Q: The target is tail completion protein gp17 from Bacillus phage SPP1.

Target sequence: MTWKLASRALQKATVENLESYQPLMEMVNQVTESPGKDDPYPYVVIGDQSSTPFETKSSFGENITMDFHVWGGTTRAEAQDISSRVLEALTYKPLMFEGFTFVAKKLVLAQVITDTDGVTKHGIIKVRFTINNN

Starting binder: SEGGKLTEEELDAALDEDFQEFLQSFMAIQEAEEKAARAVDAAAGQMDEEEVKRRQEEAQEKALRQFDAARADYMERRRRYRQ

Computed backbone of the complex, before any changes:
């Protein structure tokens, strides 16, 4: 129950940071949880989350890992640029949480691969967020 | 300009190297931020709540400045390959 509330708040905060970061939004058509079949590349997909609890001397909280997927374009440089801008969007201003205190964010993984079609580049980004649940 | 253009393979390798250097910088900054946050938490019993919060905010703000610098450096290096 508690991790669901923090996960929802985190998702709202990260989407807000992504969509408000003009250098990212100038390169992608959308940030979405569910792209449509014919939605044009490039776009960012907010993927799955997973959570593990932790305790501090003053409170308890959660480590929430969120996946971000960059779908687009046909060049490695473009996919790398978009991926870096996703990371920048998550850091250029504080995440705005209602009822939670953000503690840290840690990049777990970032890589660009070529999709099975041999052409489309796919950025895979995993970020772990550490949140105190006041 | 000089006549030594990079092949597509050499350009991809240079782009990957710059991307990896950016990722390494990003990860190092995150690790430093996490370490600073843990140090504040470990000392929380010796500080009031306002001081704990202030120090956590300081660690976050320092990391933000370092992320901004890493981004600027990465974008500058990428610009050179587009010339």
């Amino acid at each position: 129950m508690t991790w669901k509330l923090a996960s929802r708040a985190l998702q709202k905060a990260t989407v807000e940071n992504l969509e408000s970061y003009q250098p990212l939004m100038e390169m992608v058509n959308q940030v979405t949880e569910s792209p449509g079949k014919d939605d044009p590349y490039p776009y960012v997909v907010i993927g799955d989350q997973s959570s593990t609890p932790f305790e501090t001397k003053s409170s308890f909280g959660e480590n929430i890992t969120m996946d971000f997927h960059v779908w687009g374009g046909t060049t490695r440089a473009e996919a790398q640029d978009i991926s870096s801008r996703v990371l920048e969007a998550l850091t250029y201003k504080p995440l705005m949480f209602e009822g939670f205190t953000f503690v840290a964010k840690k990049l777990v993984l970032a890589q660009v691969i070529t999709d099975t079609d041999g052409v489309t580049k796919h950025g895979i980004i995993k970020v772990r967020f550490t949140i105190n649940n006041n | 300009s000089e006549g030594g253009k990079l092949t597509e393979e050499e350009l991809d390798a240079a782009l990957d190297e710059d991307f990896q250097e950016f990722l390494q910088s990003f990860m190092a900054i995150q690790e430093a931020e996490e370490k600073a946050a843990r140090a504040v938490d470990a000392a929380a019993g010796q500080m009031d709540e306002e001081e704990v919060k202030r120090r956590q905010e300081e660690a976050q703000e320092k990391a933000l400045r370092q992320f901004d610098a890493a981004r600027a450096d990465y974008m500058e290096r990428r610009r050179r390959y587009r010339q």

A: All structures and binding outcomes here are predictions from modelled complexes, not measurements.

Q: Binder Leu23 touches target Leu107 and Ala110, Phe67 touches target Thr91, and Gln60 has no steady partner. How does Leu23→Ile + Gln60→Tyr + Phe67→Leu affect recognition?

A: Predicted recognition improves greatly, making this the baseline. Tyr60 hydrogen-bonds to the target backbone at Thr91, Tyr92 and Lys93 and rests against Pro94. Ile23 keeps both partners, while Leu67 grazes Thr91. The new loop contacts may help, but no mutation is tested alone.

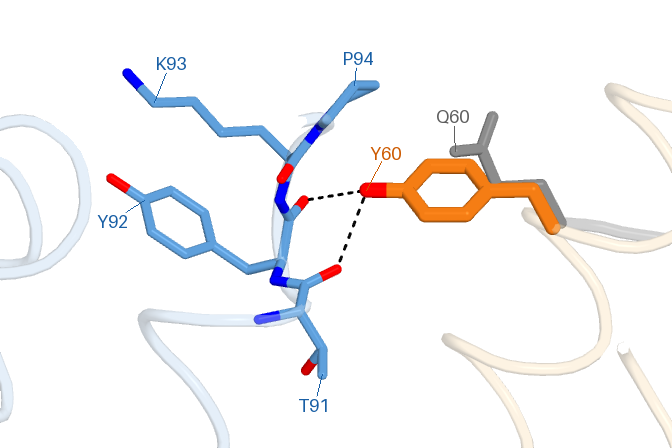
Gln60→Tyr near target Thr91 to Pro94, with the old side chain overlaid in gray, the new in orange and target residues in blue. These views use one predicted model apiece and draw its polar contacts as dashes; the discussion ignores those that don't recur across predictions.

Q: Binder Gln20 hydrogen-bonds to the backbone of target Ala110. What would you anticipate from Gln20→Leu?

A: A decline in predicted binding. Leucine's side chain cannot make that bond and finds no steady contact, which probably explains the loss.

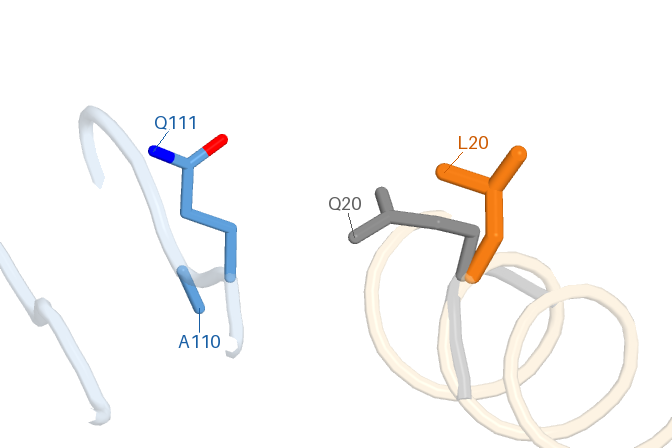
Gln20→Leu near target Ala110 and Gln111.

Q: Binder Gln30 hydrogen-bonds to the backbone of target Leu107. Should I prioritize Gln30→Thr?

A: Yes, predicted binding rises, and Thr30 joins the baseline. It has no steady target partner, so the contacts don't explain the gain.

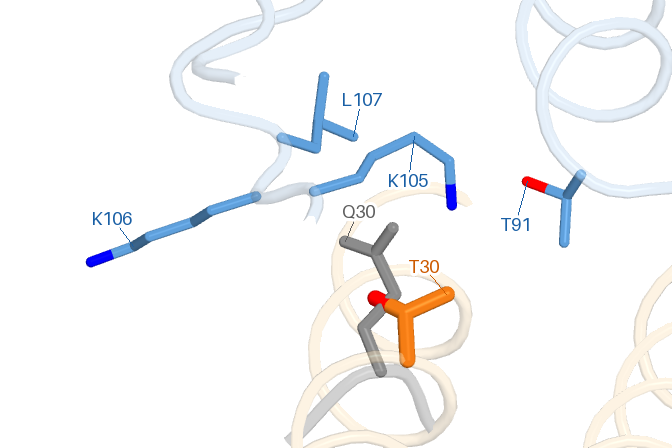
Gln30→Thr near target Thr91 and Lys105 to Leu107.

Q: Binder Gln20, Phe22 and Met27 contact target Ala110, Ser84 and Leu107 respectively, and Leu64 grazes target Thr91 and Tyr92. What does Gln20→Arg + Phe22→Asn + Met27→Trp + Leu64→Tyr do to recognition?

A: Modelled recognition suffers. Arg20 loses the backbone bond, Asn22 bonds to Ser84, and Tyr64 meets Tyr92. Trp27 spreads across target Leu87, Thr91, Lys105 and Leu107, while binder Ile23 leaves its strand partners. Crowding is one possible cause.

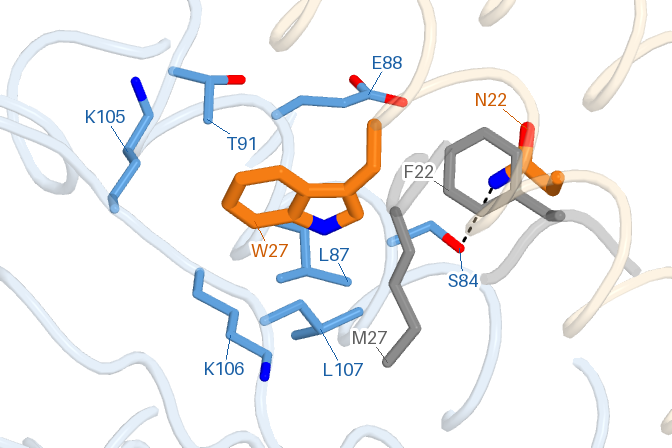
Met27→Trp + Phe22→Asn near target Ser84, Leu87, Thr91 and Leu107.

Q: Binder Phe19 touches target Gln80, Ser83, Ala110 and Gln111; Ile23 touches target Leu107 and Ala110; Leu64 makes only glancing contact. What would you expect from Phe19→Tyr + Ile23→Leu + Leu64→Asn?

A: A large predicted decline, with a shifted pose. Asn64 bonds to target Thr91 and Lys105, but Tyr19 loses Ala110 and Gln111, and Leu23 loses Leu107. The added hydroxyl may fit poorly between the target's helix and strand, though its effect isn't isolated.

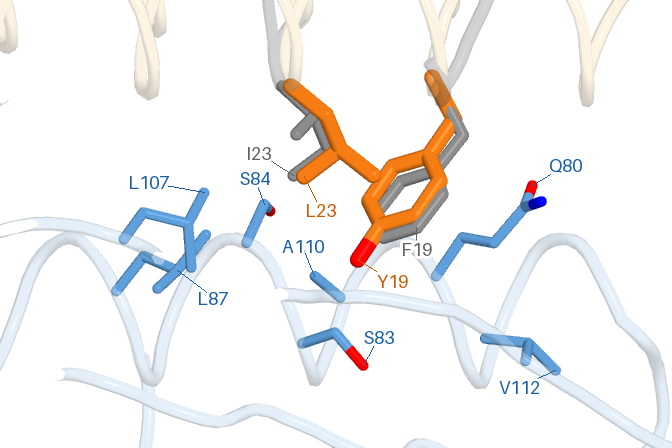
Phe19→Tyr + Ile23→Leu near target Gln80, Ser83, Leu107 and Ala110.

Q: Binder Gln20 bonds to target Ala110, Phe26 covers target Leu87 and Leu107, Glu34 touches target Ala104, and Arg78 engages target Ala77, Gln80 and Asp81. Is Gln20→Phe + Phe26→Asn + Glu34→Phe + Arg78→Gly worth prioritizing?

A: No, predicted binding falls sharply and the pose changes. Phe20 meets target Leu107 to Leu109, Asn26 bonds to target Ser84 and Glu88, Phe34 meets target Tyr92, and Gly78 has no steady partner. Losing both a hydrophobic anchor and a salt bridge plausibly unseats the binder.

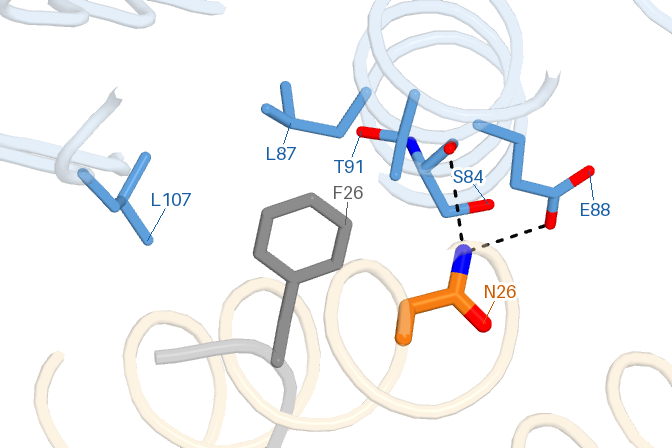
Phe26→Asn near target Ser84, Leu87, Glu88 and Leu107.

Q: Binder Ile23 sits against target Leu107 and Ala110, Leu67 touches target Thr91, and Arg71 bonds to target Ser84 and Glu88. How does recognition respond to Ile23→Trp + Leu67→Gln + Arg71→Gly?

A: It suffers badly in the prediction. No reliable pose emerges, so new contacts can't be assigned. Excess bulk at 23 and the loss of Arg71's salt bridge are possible causes.

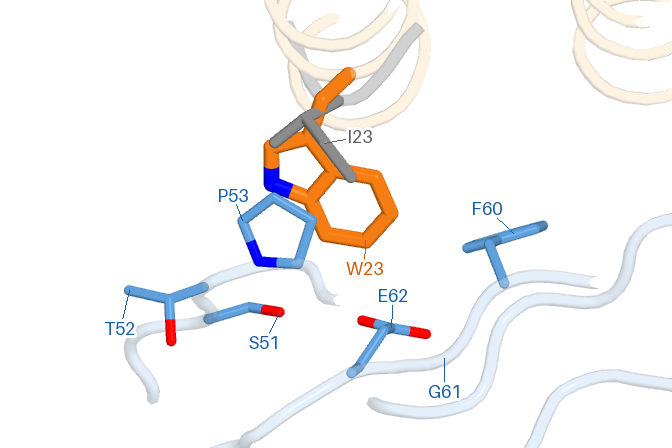
Ile23→Trp, with the old binder overlaid and target Ser51 to Pro53 and Phe60 to Glu62 drawn.

Q: Binder Asp16 forms a salt bridge with target Arg76 and a hydrogen bond with target Gln80. What would you anticipate from Asp16→Arg?

A: Essentially no change in predicted binding, so the baseline stays. Arg16 lies against Arg76 despite their like charges, suggesting that the salt bridge is dispensable.

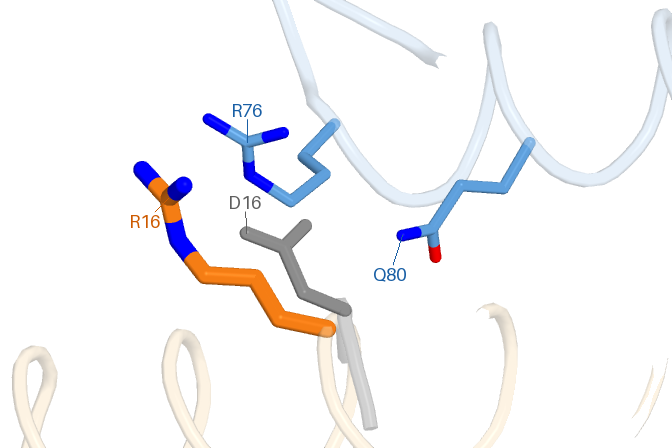
Asp16→Arg near target Arg76 and Gln80.

Q: Binder Met27 rests on target Leu107. Should I prioritize Met27→Trp alone?

A: No, computed binding falls. Trp27 reaches target Leu87, Thr91 and Lys105 to Leu107, but binder Ile23 loses Leu107 and binder Tyr60 loses backbone bonds. The large ring seems to gain contacts at other residues' expense.

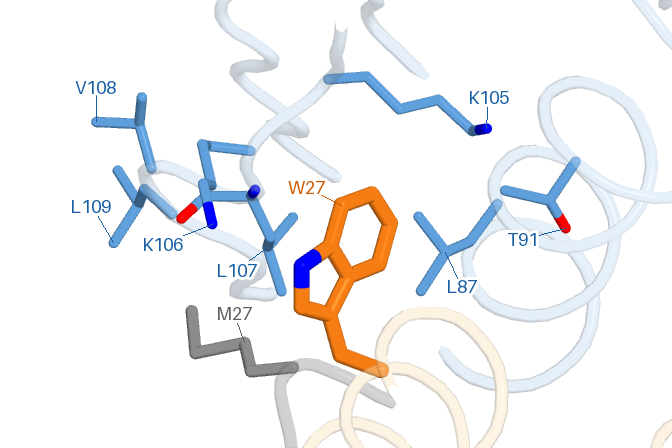
Met27→Trp near target Leu87, Thr91 and Lys105 to Leu109.

Q: Binder Lys35 and Glu58 lack steady partners, Leu67 touches target Thr91, and Arg78 bonds to target Gln80 and Asp81. How does Lys35→Ile + Glu58→Ala + Leu67→Val + Arg78→Phe affect recognition?

A: Predicted recognition suffers. Ile35 and Ala58 stay unengaged, and Val67 keeps Thr91. Phe78 touches target Ala77 and Asp81 without arginine's polar bonds, and binder Asp16 and Gln20 also lose hydrogen bonds. These losses may add up.

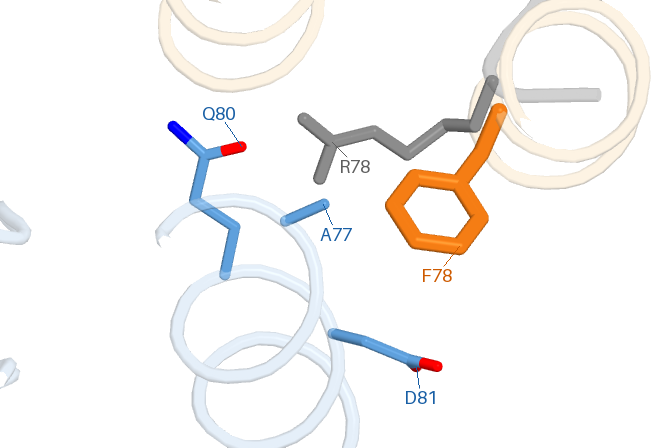
Arg78→Phe near target Ala77, Gln80 and Asp81.

Q: Binder Phe19 lies between target Gln80 and Ala110, Tyr74 and Arg78 bond to target Asp81, and Arg82 has no steady partner. What would you expect from Phe19→Leu + Tyr74→Glu + Arg78→Tyr + Arg82→Asn?

A: A steep predicted decline, with no dependable pose. Removing Phe19's ring may weaken packing, and Glu74 could repel Asp81, but the effects can't be separated.

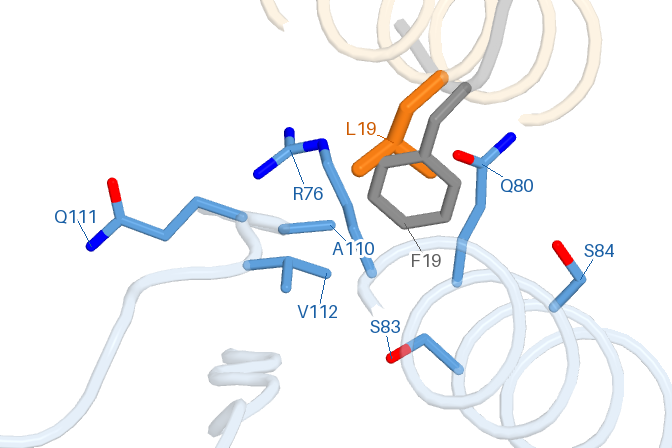
Phe19→Leu with target Gln80, Ser83, Ala110 and Gln111.

Q: Binder Leu15 touches target Ala77, Met27 touches target Leu107, Arg78 bonds to target Gln80 and Asp81, and Arg82 is unengaged. Does Leu15→Asn + Met27→Lys + Arg78→Gln + Arg82→Tyr deserve priority?

A: Not particularly; predicted binding is about the same. Lys27 keeps Leu107, while the other three brush Ala77. Binder Arg71 picks up a salt bridge to Asp81, perhaps compensating for Arg78.

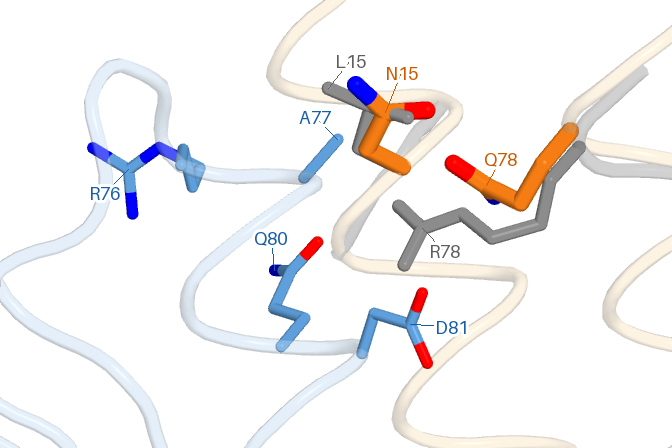
Arg78→Gln + Leu15→Asn near target Arg76, Ala77, Gln80 and Asp81.

Q: Binder Tyr74 hydrogen-bonds to target Asp81. What does Tyr74→Leu do to recognition?

A: Modelled recognition suffers. Leu74 only skims target Asp81 and Ser84, and binder Tyr60 loses backbone bonds. The cost may reflect that wider adjustment as well as the missing hydroxyl.

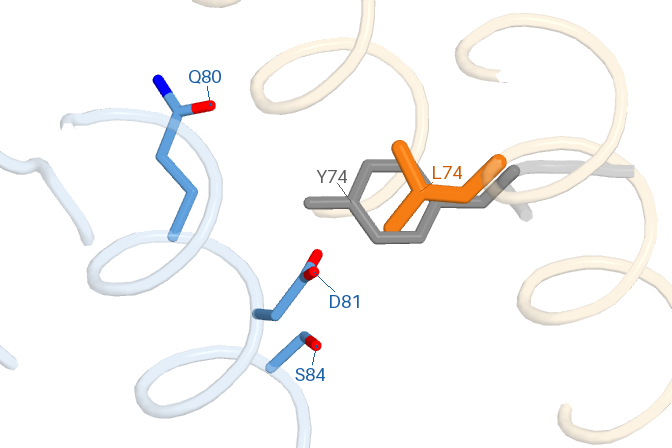
Tyr74→Leu near target Gln80, Asp81 and Ser84.

Q: Binder Tyr60 bonds to the target backbone from Thr91 to Lys93, Asp68 has no steady partner, and Tyr74 bonds to target Asp81. What would you anticipate from Tyr60→Gln + Asp68→Ser + Tyr74→Met?

A: Essentially no predicted change, so the baseline holds. Gln60 still bonds to Thr91 and Lys93, suggesting that the ring is unnecessary. Ser68 grazes target Glu88, and Met74 grazes target Asp81 and Ser84.

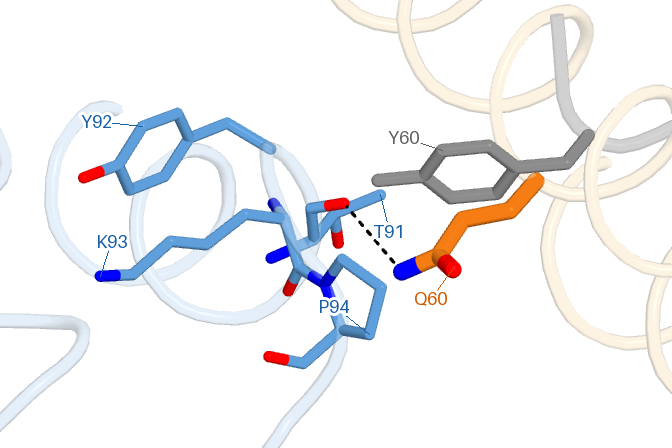
Tyr60→Gln near target Thr91 to Pro94.

Q: Binder Tyr60 holds that same backbone, Leu64 brushes target Thr91 and Tyr92, and Glu31 and Asp68 lack steady partners. Should I prioritize Glu31→Asp + Tyr60→Gln + Leu64→Gly + Asp68→Ser?

A: Yes, predicted binding rises, and this becomes the baseline. Asp31 forms a salt bridge with target Lys106, and Ser68 hydrogen-bonds to target Glu88. Gln60 bonds to the target's Leu95 backbone and touches its Pro94 and Phe102. Gly64 still makes little contact but may leave room for this arrangement. No single mutation can take the credit.

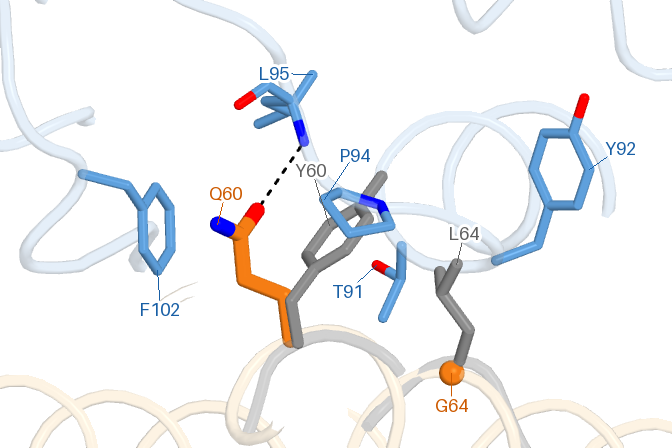
Tyr60→Gln + Leu64→Gly, with the old binder overlaid, near target Thr91, Tyr92, Pro94, Leu95 and Phe102.

Q: Binder Asp41 lightly contacts target Thr101, Val103 and Asn132. How does Asp41→Ile affect recognition?

A: Predicted recognition looks essentially the same, so Asp41 stays. Ile41 merely skims target Phe102, Val103 and Asn132, probably too loosely to matter.

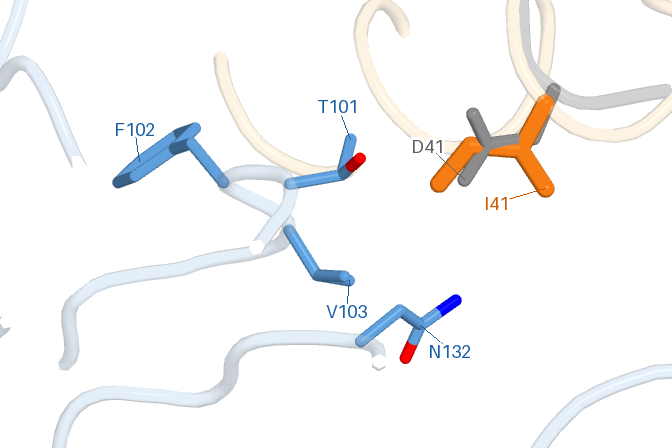
Asp41→Ile near target Thr101 to Val103 and Asn132.

Q: Which design comes out best overall?

A: The one carrying Leu23→Ile + Gln30→Thr + Glu31→Asp + Leu64→Gly + Phe67→Leu + Asp68→Ser, with position 60 back to glutamine. It is predicted to bind far better than the start.

Final binder: SEGGKLTEEELDAALDEDFQEFIQSFMAITDAEEKAARAVDAAAGQMDEEEVKRRQEEAQEKAGRQLSAARADYMERRRRYRQ

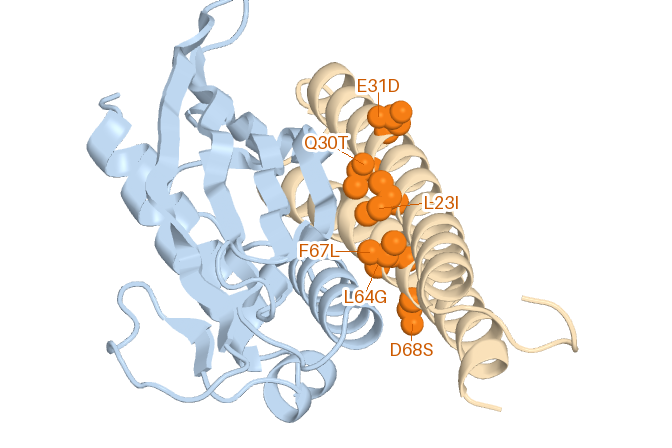
The final complex, with the target pale blue, the binder pale orange and side chains that differ from the start as orange spheres.

Q: What does this target want from a binder?

A: The predictions favor a hydrophobic core of binder Phe19, Phe22, Ile23 and Phe26, lying across the target's Gln80 to Leu87 helix and its Leu107 and Ala110. Around it, they favor complementary polar groups: binder Asp31, Glu33 and Glu34 facing target Lys105 and Lys106, and binder Ser68 and Arg71 facing target Glu88. Threonine beats glutamine at binder position 30, tyrosine beats leucine at 74, and 60 suits a side chain that hydrogen-bonds to the target loop's backbone.

They disfavor leucine at 20 and tryptophan at 27. Variants that replace Phe19, Phe26 or Arg71 fare far worse, though always with other mutations present. Binder positions 16 and 41 appear tolerant.